Client: A leucine stands out among the charged residues on one helical face of my target, the putative metal-dependent hydrolase F7888_07520. The target sequence is: MDHRYPIGTFEFEGEITNGVINDWIDQIEELPKLLREAVKELNNEQLDTPYRSGGWTVRQVIHHISDSHMNAYVRFKLALTEENPVIKPYDEGKWAELSDYTMPIDLSLSLLEALHSRLTNLLRSLNIEDTKKTFIHPDSGEVSIGLNIGIYAWHGRHHLAHITSLIKHKGW

My starting nanobody is: QVQLVESGGALVQPGGSLRLSCAASGFTISDGSLRWYRQAPGKEREWVAGMRISKGRTSYEDSVKGRFTISRDDARNTVYLQMNSLKPEDTAVYYCNVLGVIEYWGQGTQVTVSS

The predicted pose of the binder on its target:
Amino acid sequence: MDHRYPIGTFEFEGEITNGVINDWIDQIEELPKLLREAVKELNNEQLDTPYRSGGWTVRQVIHHISDSHMNAYVRFKLALTEENPVIKPYDEGKWAELSDYTMPIDLSLSLLEALHSRLTNLLRSLNIEDTKKTFIHPDSGEVSIGLNIGIYAWHGRHHLAHITSLIKHKGW
Amino acid sequence: QVQLVESGGALVQPGGSLRLSCAASGFTISDGSLRWYRQAPGKEREWVAGMRISKGRTSYEDSVKGRFTISRDDARNTVYLQMNSLKPEDTAVYYCNVLGVIEYWGQGTQVTVSS
């Protein structure tokens, strides 16, 4: 198992249909509950364990998901309300070193619950033509809303798998 | 051992009905999403139907909406897909998926709709 990519990288071939979009939205909607269930019995020592050698701690992973998905939420709204806007990327490694990444995980878990509730309500209101609207990521180029739904369905489960793989490896 | 096992796939004439079952063993279906996928020969696997366990909300691919119904029986730890008004284009291997903290896939069951 590749501990850095336990469920692989995001790959999608074929047409982004309503069915594919609905499946991705369901994954986004379920993530906060699944994440809370995965970590609810971990103590502070466990939370402060890196998920792999040289990787983030479980605590950092949880706060990162919150930061990443707040950025994604904004990018969705910009793409829906502006013509192909350029979004600002962020240095996730440096963000994970800021002092708020040492805080209790419940802050980010609660934030994710509210954030994903608003996000999935918004995404379910879109028709297929809305999903073709785009934004520009300075590093990766043009990204459609439809593809971005898939990326963030994967991203949430990517990091959930970091945590669950660690729990399994440690026998916790 | 932990597994999902589909059953109920068969050869059926157009317009017929089938009920697929997906039994979980080694874990309890309790949270997350229940899904059915299908893969026709030479095609990519596609999502067919889903159910959110905690809310009971169901959703369906457009081509099966009104014909297929996903459901579950908690006492039997089993997921179902009722398929009515079957068409030749429904021919595929059908896979059960339970997406919780861990994702589980079944081995698939063959549905063939042919006169």

Consultant: That is target L34, numbering sequentially along each chain rather than by an antibody scheme. Every structure here is predicted, and every outcome is computed from those structures rather than measured.

Client: What about G32R in the binder's CDR1? The glycine only grazes target E30 and L34.

Consultant: It underperforms the start in silico, with no reliable binding position predicted. There may be too little room for arginine.

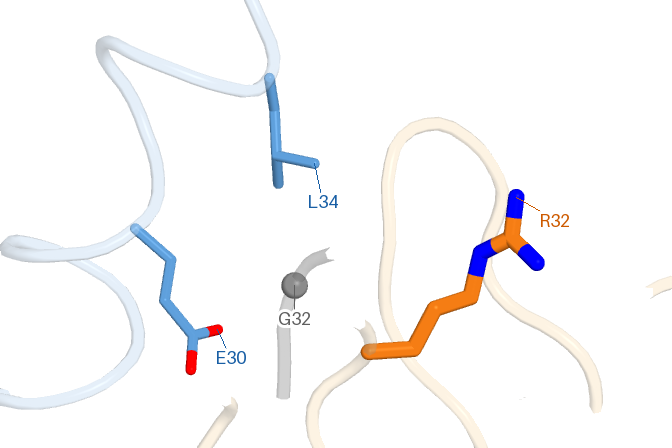
G32R near target E30 and L34, with old side chains gray, new ones orange and target residues blue. Each close-up shows one of several predicted models, with close polar atoms joined by dashes; only those that persist from model to model count as bonds in the text.

Client: And D31I next door? The aspartate forms a salt bridge with target K33 and lies near E37.

Consultant: It outperforms the start by a wide margin and becomes the parent, the design that further mutations build on. I31 rests against target K33 and L34, while binder R52, V101 and I102 gain contacts with target D26, A38 and T164, respectively. Nonpolar packing and relief from E37's negative charge probably outweigh the lost bridge.

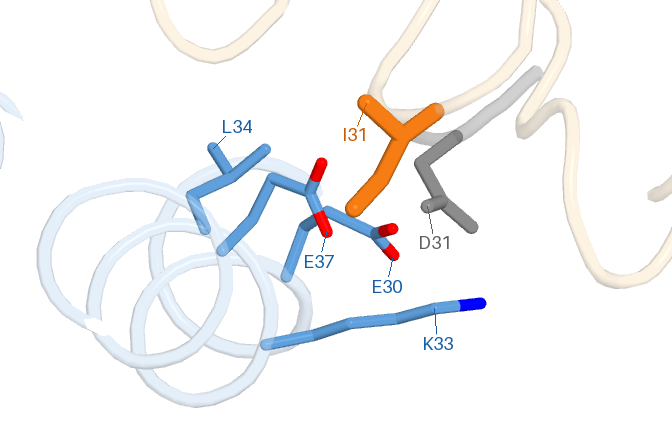
D31I with target E30, K33, L34 and E37.

Client: Suppose I31D is paired with R57Q in CDR2? I31 touches target K33 and L34, and R57 lies against the similarly charged target R124.

Consultant: The pair badly underperforms the parent and yields no dependable pose. Restoring aspartate could explain that alone, so the glutamine's effect is unclear.

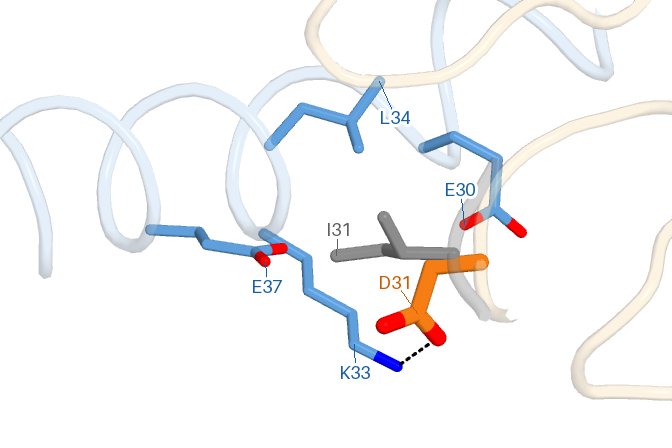
I31D with target E30, K33, L34 and E37.

Client: How about I31E with V101I and I102Q in CDR3? Besides I31's contacts, V101 meets target L34, E37 and A38, and I102 meets T164.

Consultant: This trial falls far below the parent. E31 bridges to target K33 and still touches L34, I101 trades E37 and A38 for T164, and Q102 merely brushes R157. An acid at 31 may again be costly, though the mutations cannot be separated.

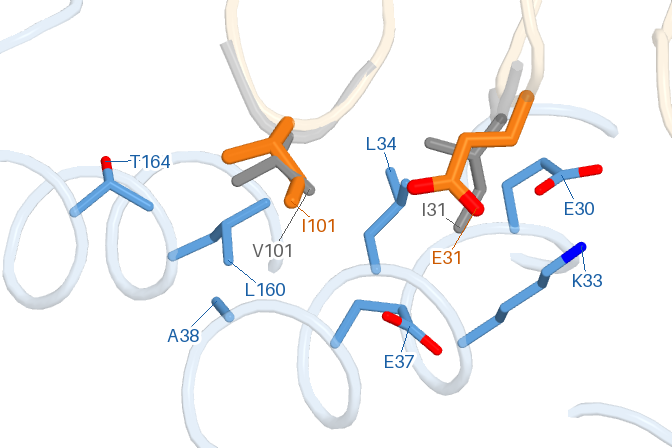
V101I and I31E with target E30, K33, L34, E37, A38, L160 and T164.

Client: What of S59L, L99A and I102L? Binder S59 skims target D26, L99 lies on Q27 and R157, and I102 on T164.

Consultant: Together they underperform heavily, and the binder's placement is uncertain. Shortening L99 plausibly removes useful packing, but the others could contribute.

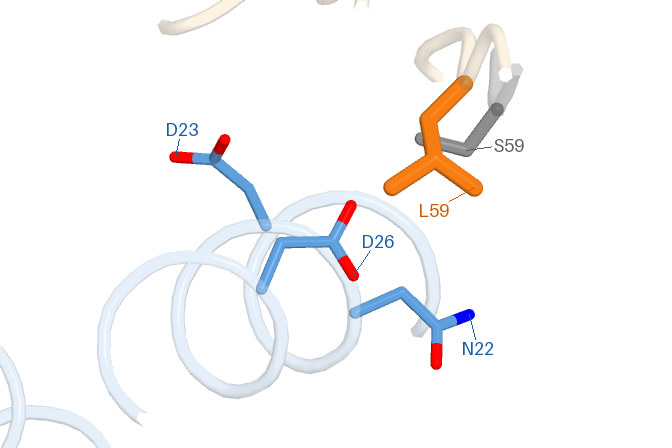
S59L with target N22, D23 and D26.

Client: And I31G alone, at the position touching target K33 and L34?

Consultant: It severely underperforms, with no trustworthy pose. Glycine removes the side chain without adding charge, suggesting that isoleucine's packing matters in itself.

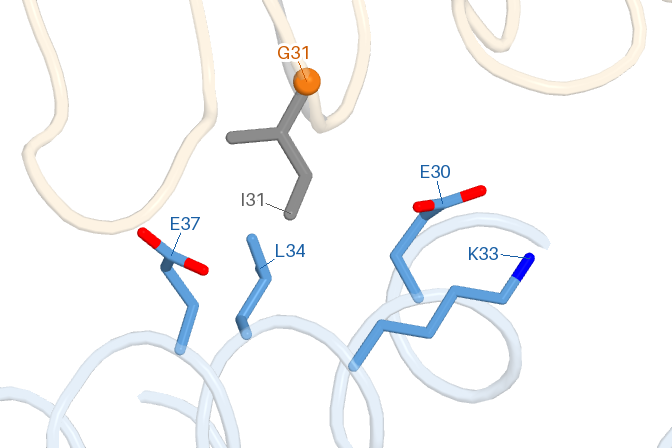
I31G with target E30, K33, L34 and E37.

Client: Consider L99T with G100E. L99 contacts target Q27 and R157, and G100's backbone hydrogen-bonds to R157.

Consultant: The parent far outperforms this pair, whose docking is unresolved. Glutamate might seem suited to R157, but it could distort the loop, and threonine offers less nonpolar surface than leucine.

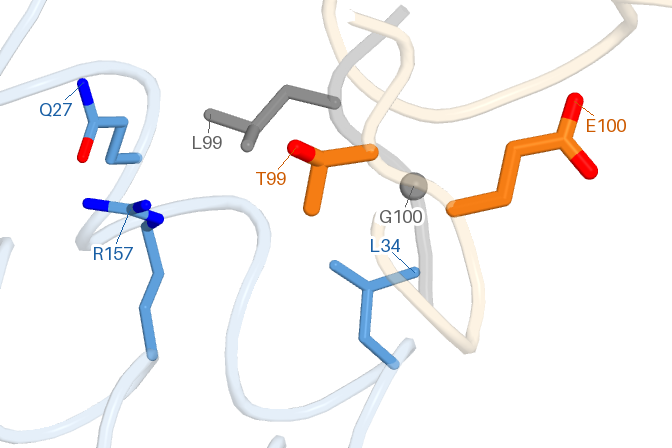
G100E and L99T with target Q27, L34 and R157.

Client: What happens with S33V and I102Y? Binder S33 hardly reaches target D26, and I102 sits on T164.

Consultant: They greatly outperform the parent, and both are carried forward. V33 nestles against target D26, Q27 and E30, while Y102 keeps T164. Valine may fill space beside the carbon stems of those polar residues, though neither mutation is tested alone.

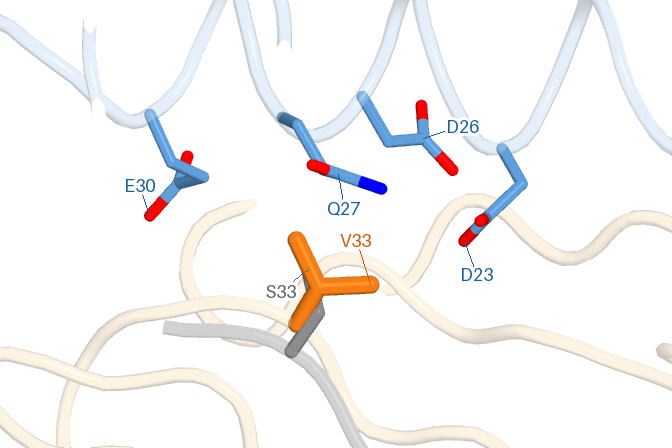
S33V with target D23, D26, Q27 and E30.

Client: Then S54T, L99I and Y102V? S54, in CDR2, hydrogen-bonds to target E30 and K33. L99 touches Q27 and R157, and Y102 touches T164.

Consultant: The result is about level, so the parent stays. T54 keeps the E30 bond, I99 keeps leucine's partners, and V102 only grazes T164. Target R157 loses its bond to binder G100 but gains a salt bridge with binder E103, which may compensate.

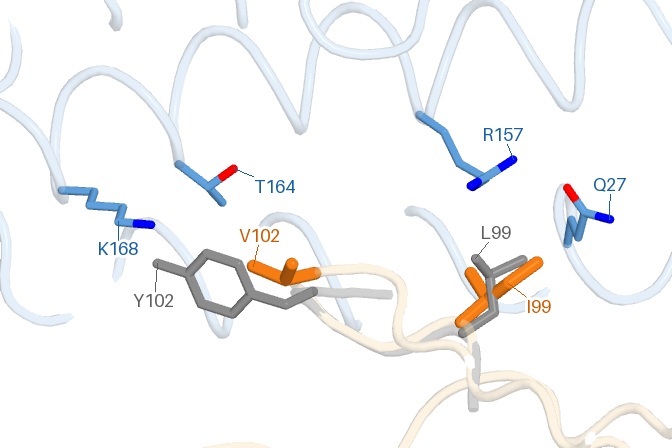
L99I and Y102V with target Q27, R157, T164 and K168.

Client: How do V33H and R52Y fare? V33 meets target D26, Q27 and E30. R52, in CDR2, lies along D26, bridges to E29 and E30, and sits near R124.

Consultant: They underperform by a long way. Both rings keep those packing partners, and Y52 hydrogen-bonds to target E30, but the salt bridges disappear, as does binder R57's contact with target R124. The rings may fit this surface poorly.

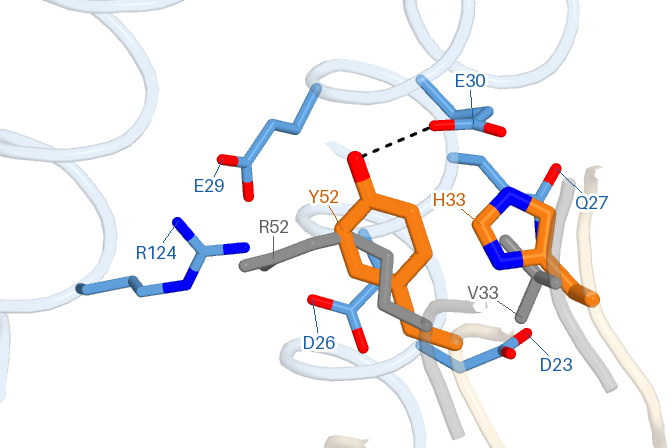
R52Y and V33H with target D23, D26, Q27, E29, E30 and R124.

Client: And K55Y, L99F and V101I? K55 has no consistent partner, L99 touches target Q27 and R157, and V101 touches L34, E37 and A38.

Consultant: This combination greatly underperforms. Y55 finds no partner, F99 additionally reaches target L34, and I101 swaps L34 for T164. Binder V33 loses target Q27 and G100 loses its R157 bond, so extra bulk in CDR3 may displace its neighbors.

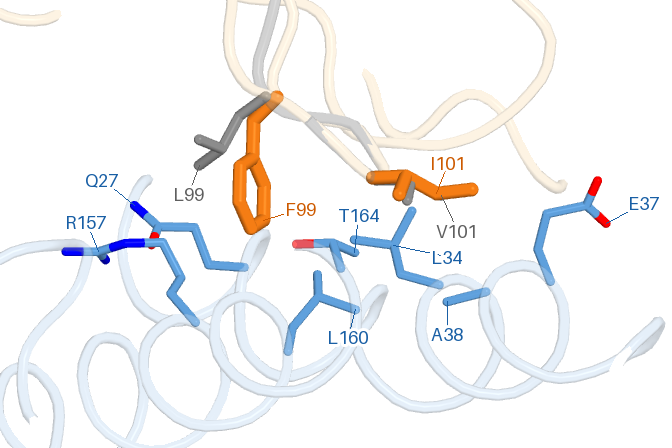
V101I and L99F with target Q27, L34, E37, A38, R157, L160 and T164.

Client: What about I31L, G32D and R57H? In this parent, I31 touches target L34 and E37, G32's backbone bonds to E30, and R57 adjoins R124.

Consultant: They trail the parent by a large margin. L31 lies on target K33 and L34, but D32 and H57 make no lasting contact, and binder V101 loses target A38. An acid near E30 is a plausible culprit, though not an isolated one.

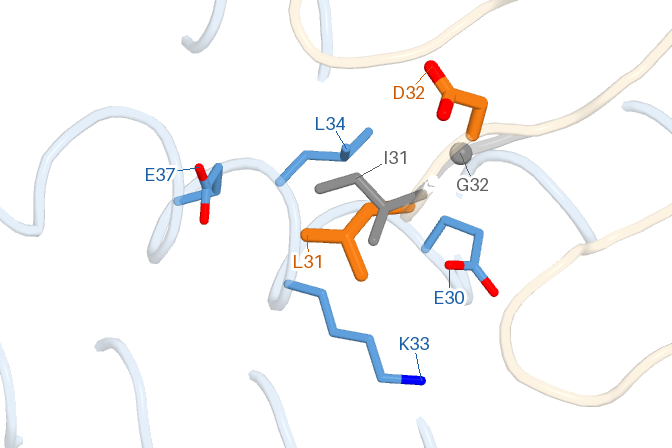
I31L and G32D with target E30, K33, L34 and E37.

Client: Take R35N with E103D. Binder R35 forms a salt bridge with target D23, while E103 just brushes R157.

Consultant: The pair underperforms sharply. Neither shorter side chain engages the target steadily, and the broken D23 bridge is the likelier cause.

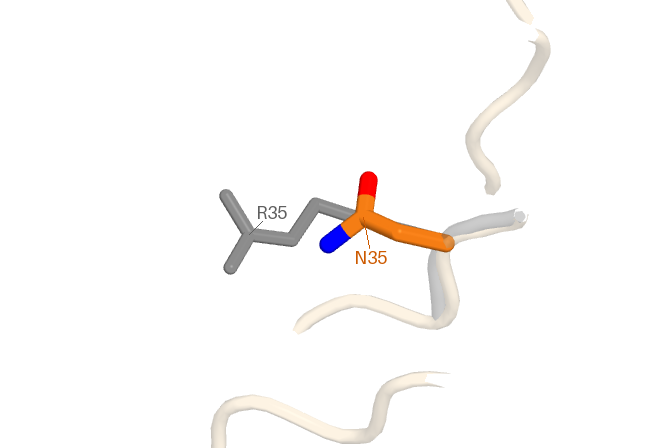
R35N, with the old binder laid onto the new pose and no target residue close enough to draw.

Client: What of S54N, R57K and Y102R? S54 bonds to target E30 and K33, R57 rests on R124, and Y102 on T164.

Consultant: These plainly underperform. R102 bonds to target T164's backbone and binder Y37 and S59 gain hydrogen bonds, but K57 has no regular partner. Target E30 loses its polar links to binder positions 32, 52 and 54, which may outweigh the gains.

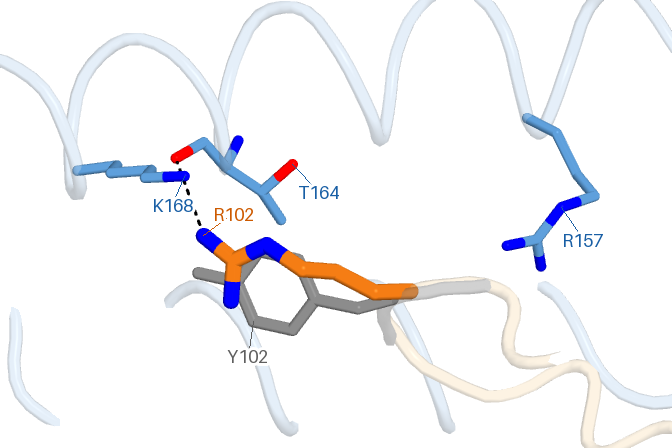
Y102R with target R157, T164 and K168.

Client: And S54T by itself, where serine bonds to target E30 and K33?

Consultant: It roughly matches the parent and is not kept. Threonine's hydroxyl preserves the E30 bond, and it still leans on K33, so the hydrogen bond to K33 appears dispensable.

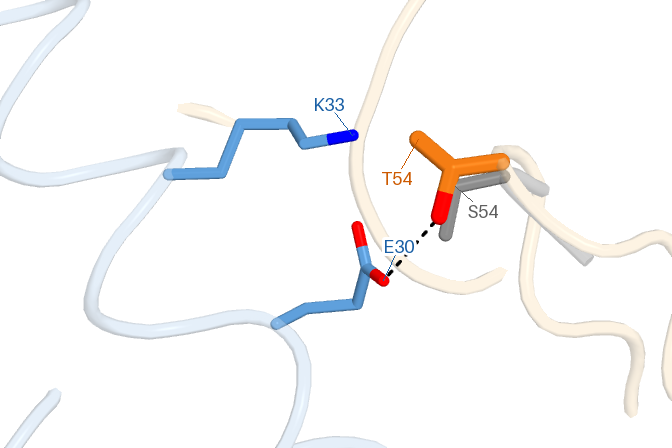
S54T with target E30 and K33.

Client: What if S54T comes with R52L and I53L? S54 has those same bonds, R52 touches target D26 and bridges to E29 and E30 near R124, and I53 has no stable contact.

Consultant: This trial outperforms the parent and replaces it. L52 lies along target D26, E29 and E30, L53 grazes E30, and T54 bonds to E30 through both backbone and side chain. Leucine may preserve the packing while removing repulsion from R124, and binder K55 and R57 now bridge to target E29. Since S54T alone is neutral, the leucines probably contribute, separately or together with it.

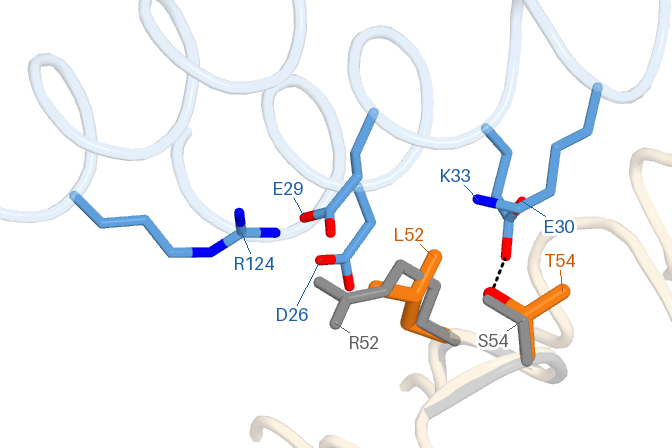
R52L and S54T with target D26, E29, E30, K33 and R124.

Client: Which design is best overall?

Consultant: That one, carrying D31I, S33V, R52L, I53L, S54T and I102Y. It far outperforms the start in silico, with a confidently predicted interface. Its sequence is: QVQLVESGGALVQPGGSLRLSCAASGFTISIGVLRWYRQAPGKEREWVAGMLLTKGRTSYEDSVKGRFTISRDDARNTVYLQMNSLKPEDTAVYYCNVLGVYEYWGQGTQVTVSS

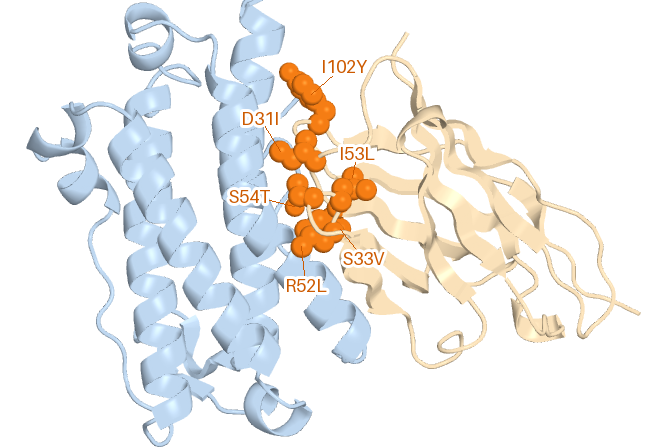
The final complex, with the target pale blue, the binder pale orange and side chains that differ from the start as orange spheres.

Client: So what does this target want from a binder?

Consultant: The predictions favor moderately sized nonpolar side chains against its largely charged helices. The clearest case is binder I31 on target K33 and L34. With evidence only from combined mutations, they also favor V33 on target D26 and Q27, L52 along D26, E29 and E30, leucine or isoleucine at 99 on Q27 and R157, and V101 by E37 and A38. Binder Y102 covers target T164 and K168, though a variant with valine there holds level.

For polar contacts, they favor binder R35 opposite target D23, serine or threonine at 54 for E30, and glycine at 100, whose backbone bonds to R157. They argue against aspartate or glycine at 31 and arginine at 32. More tentatively, avoid glutamate at 31, aspartate at 32, rings at 33, 52 and 99, small residues at 99, and replacing R57.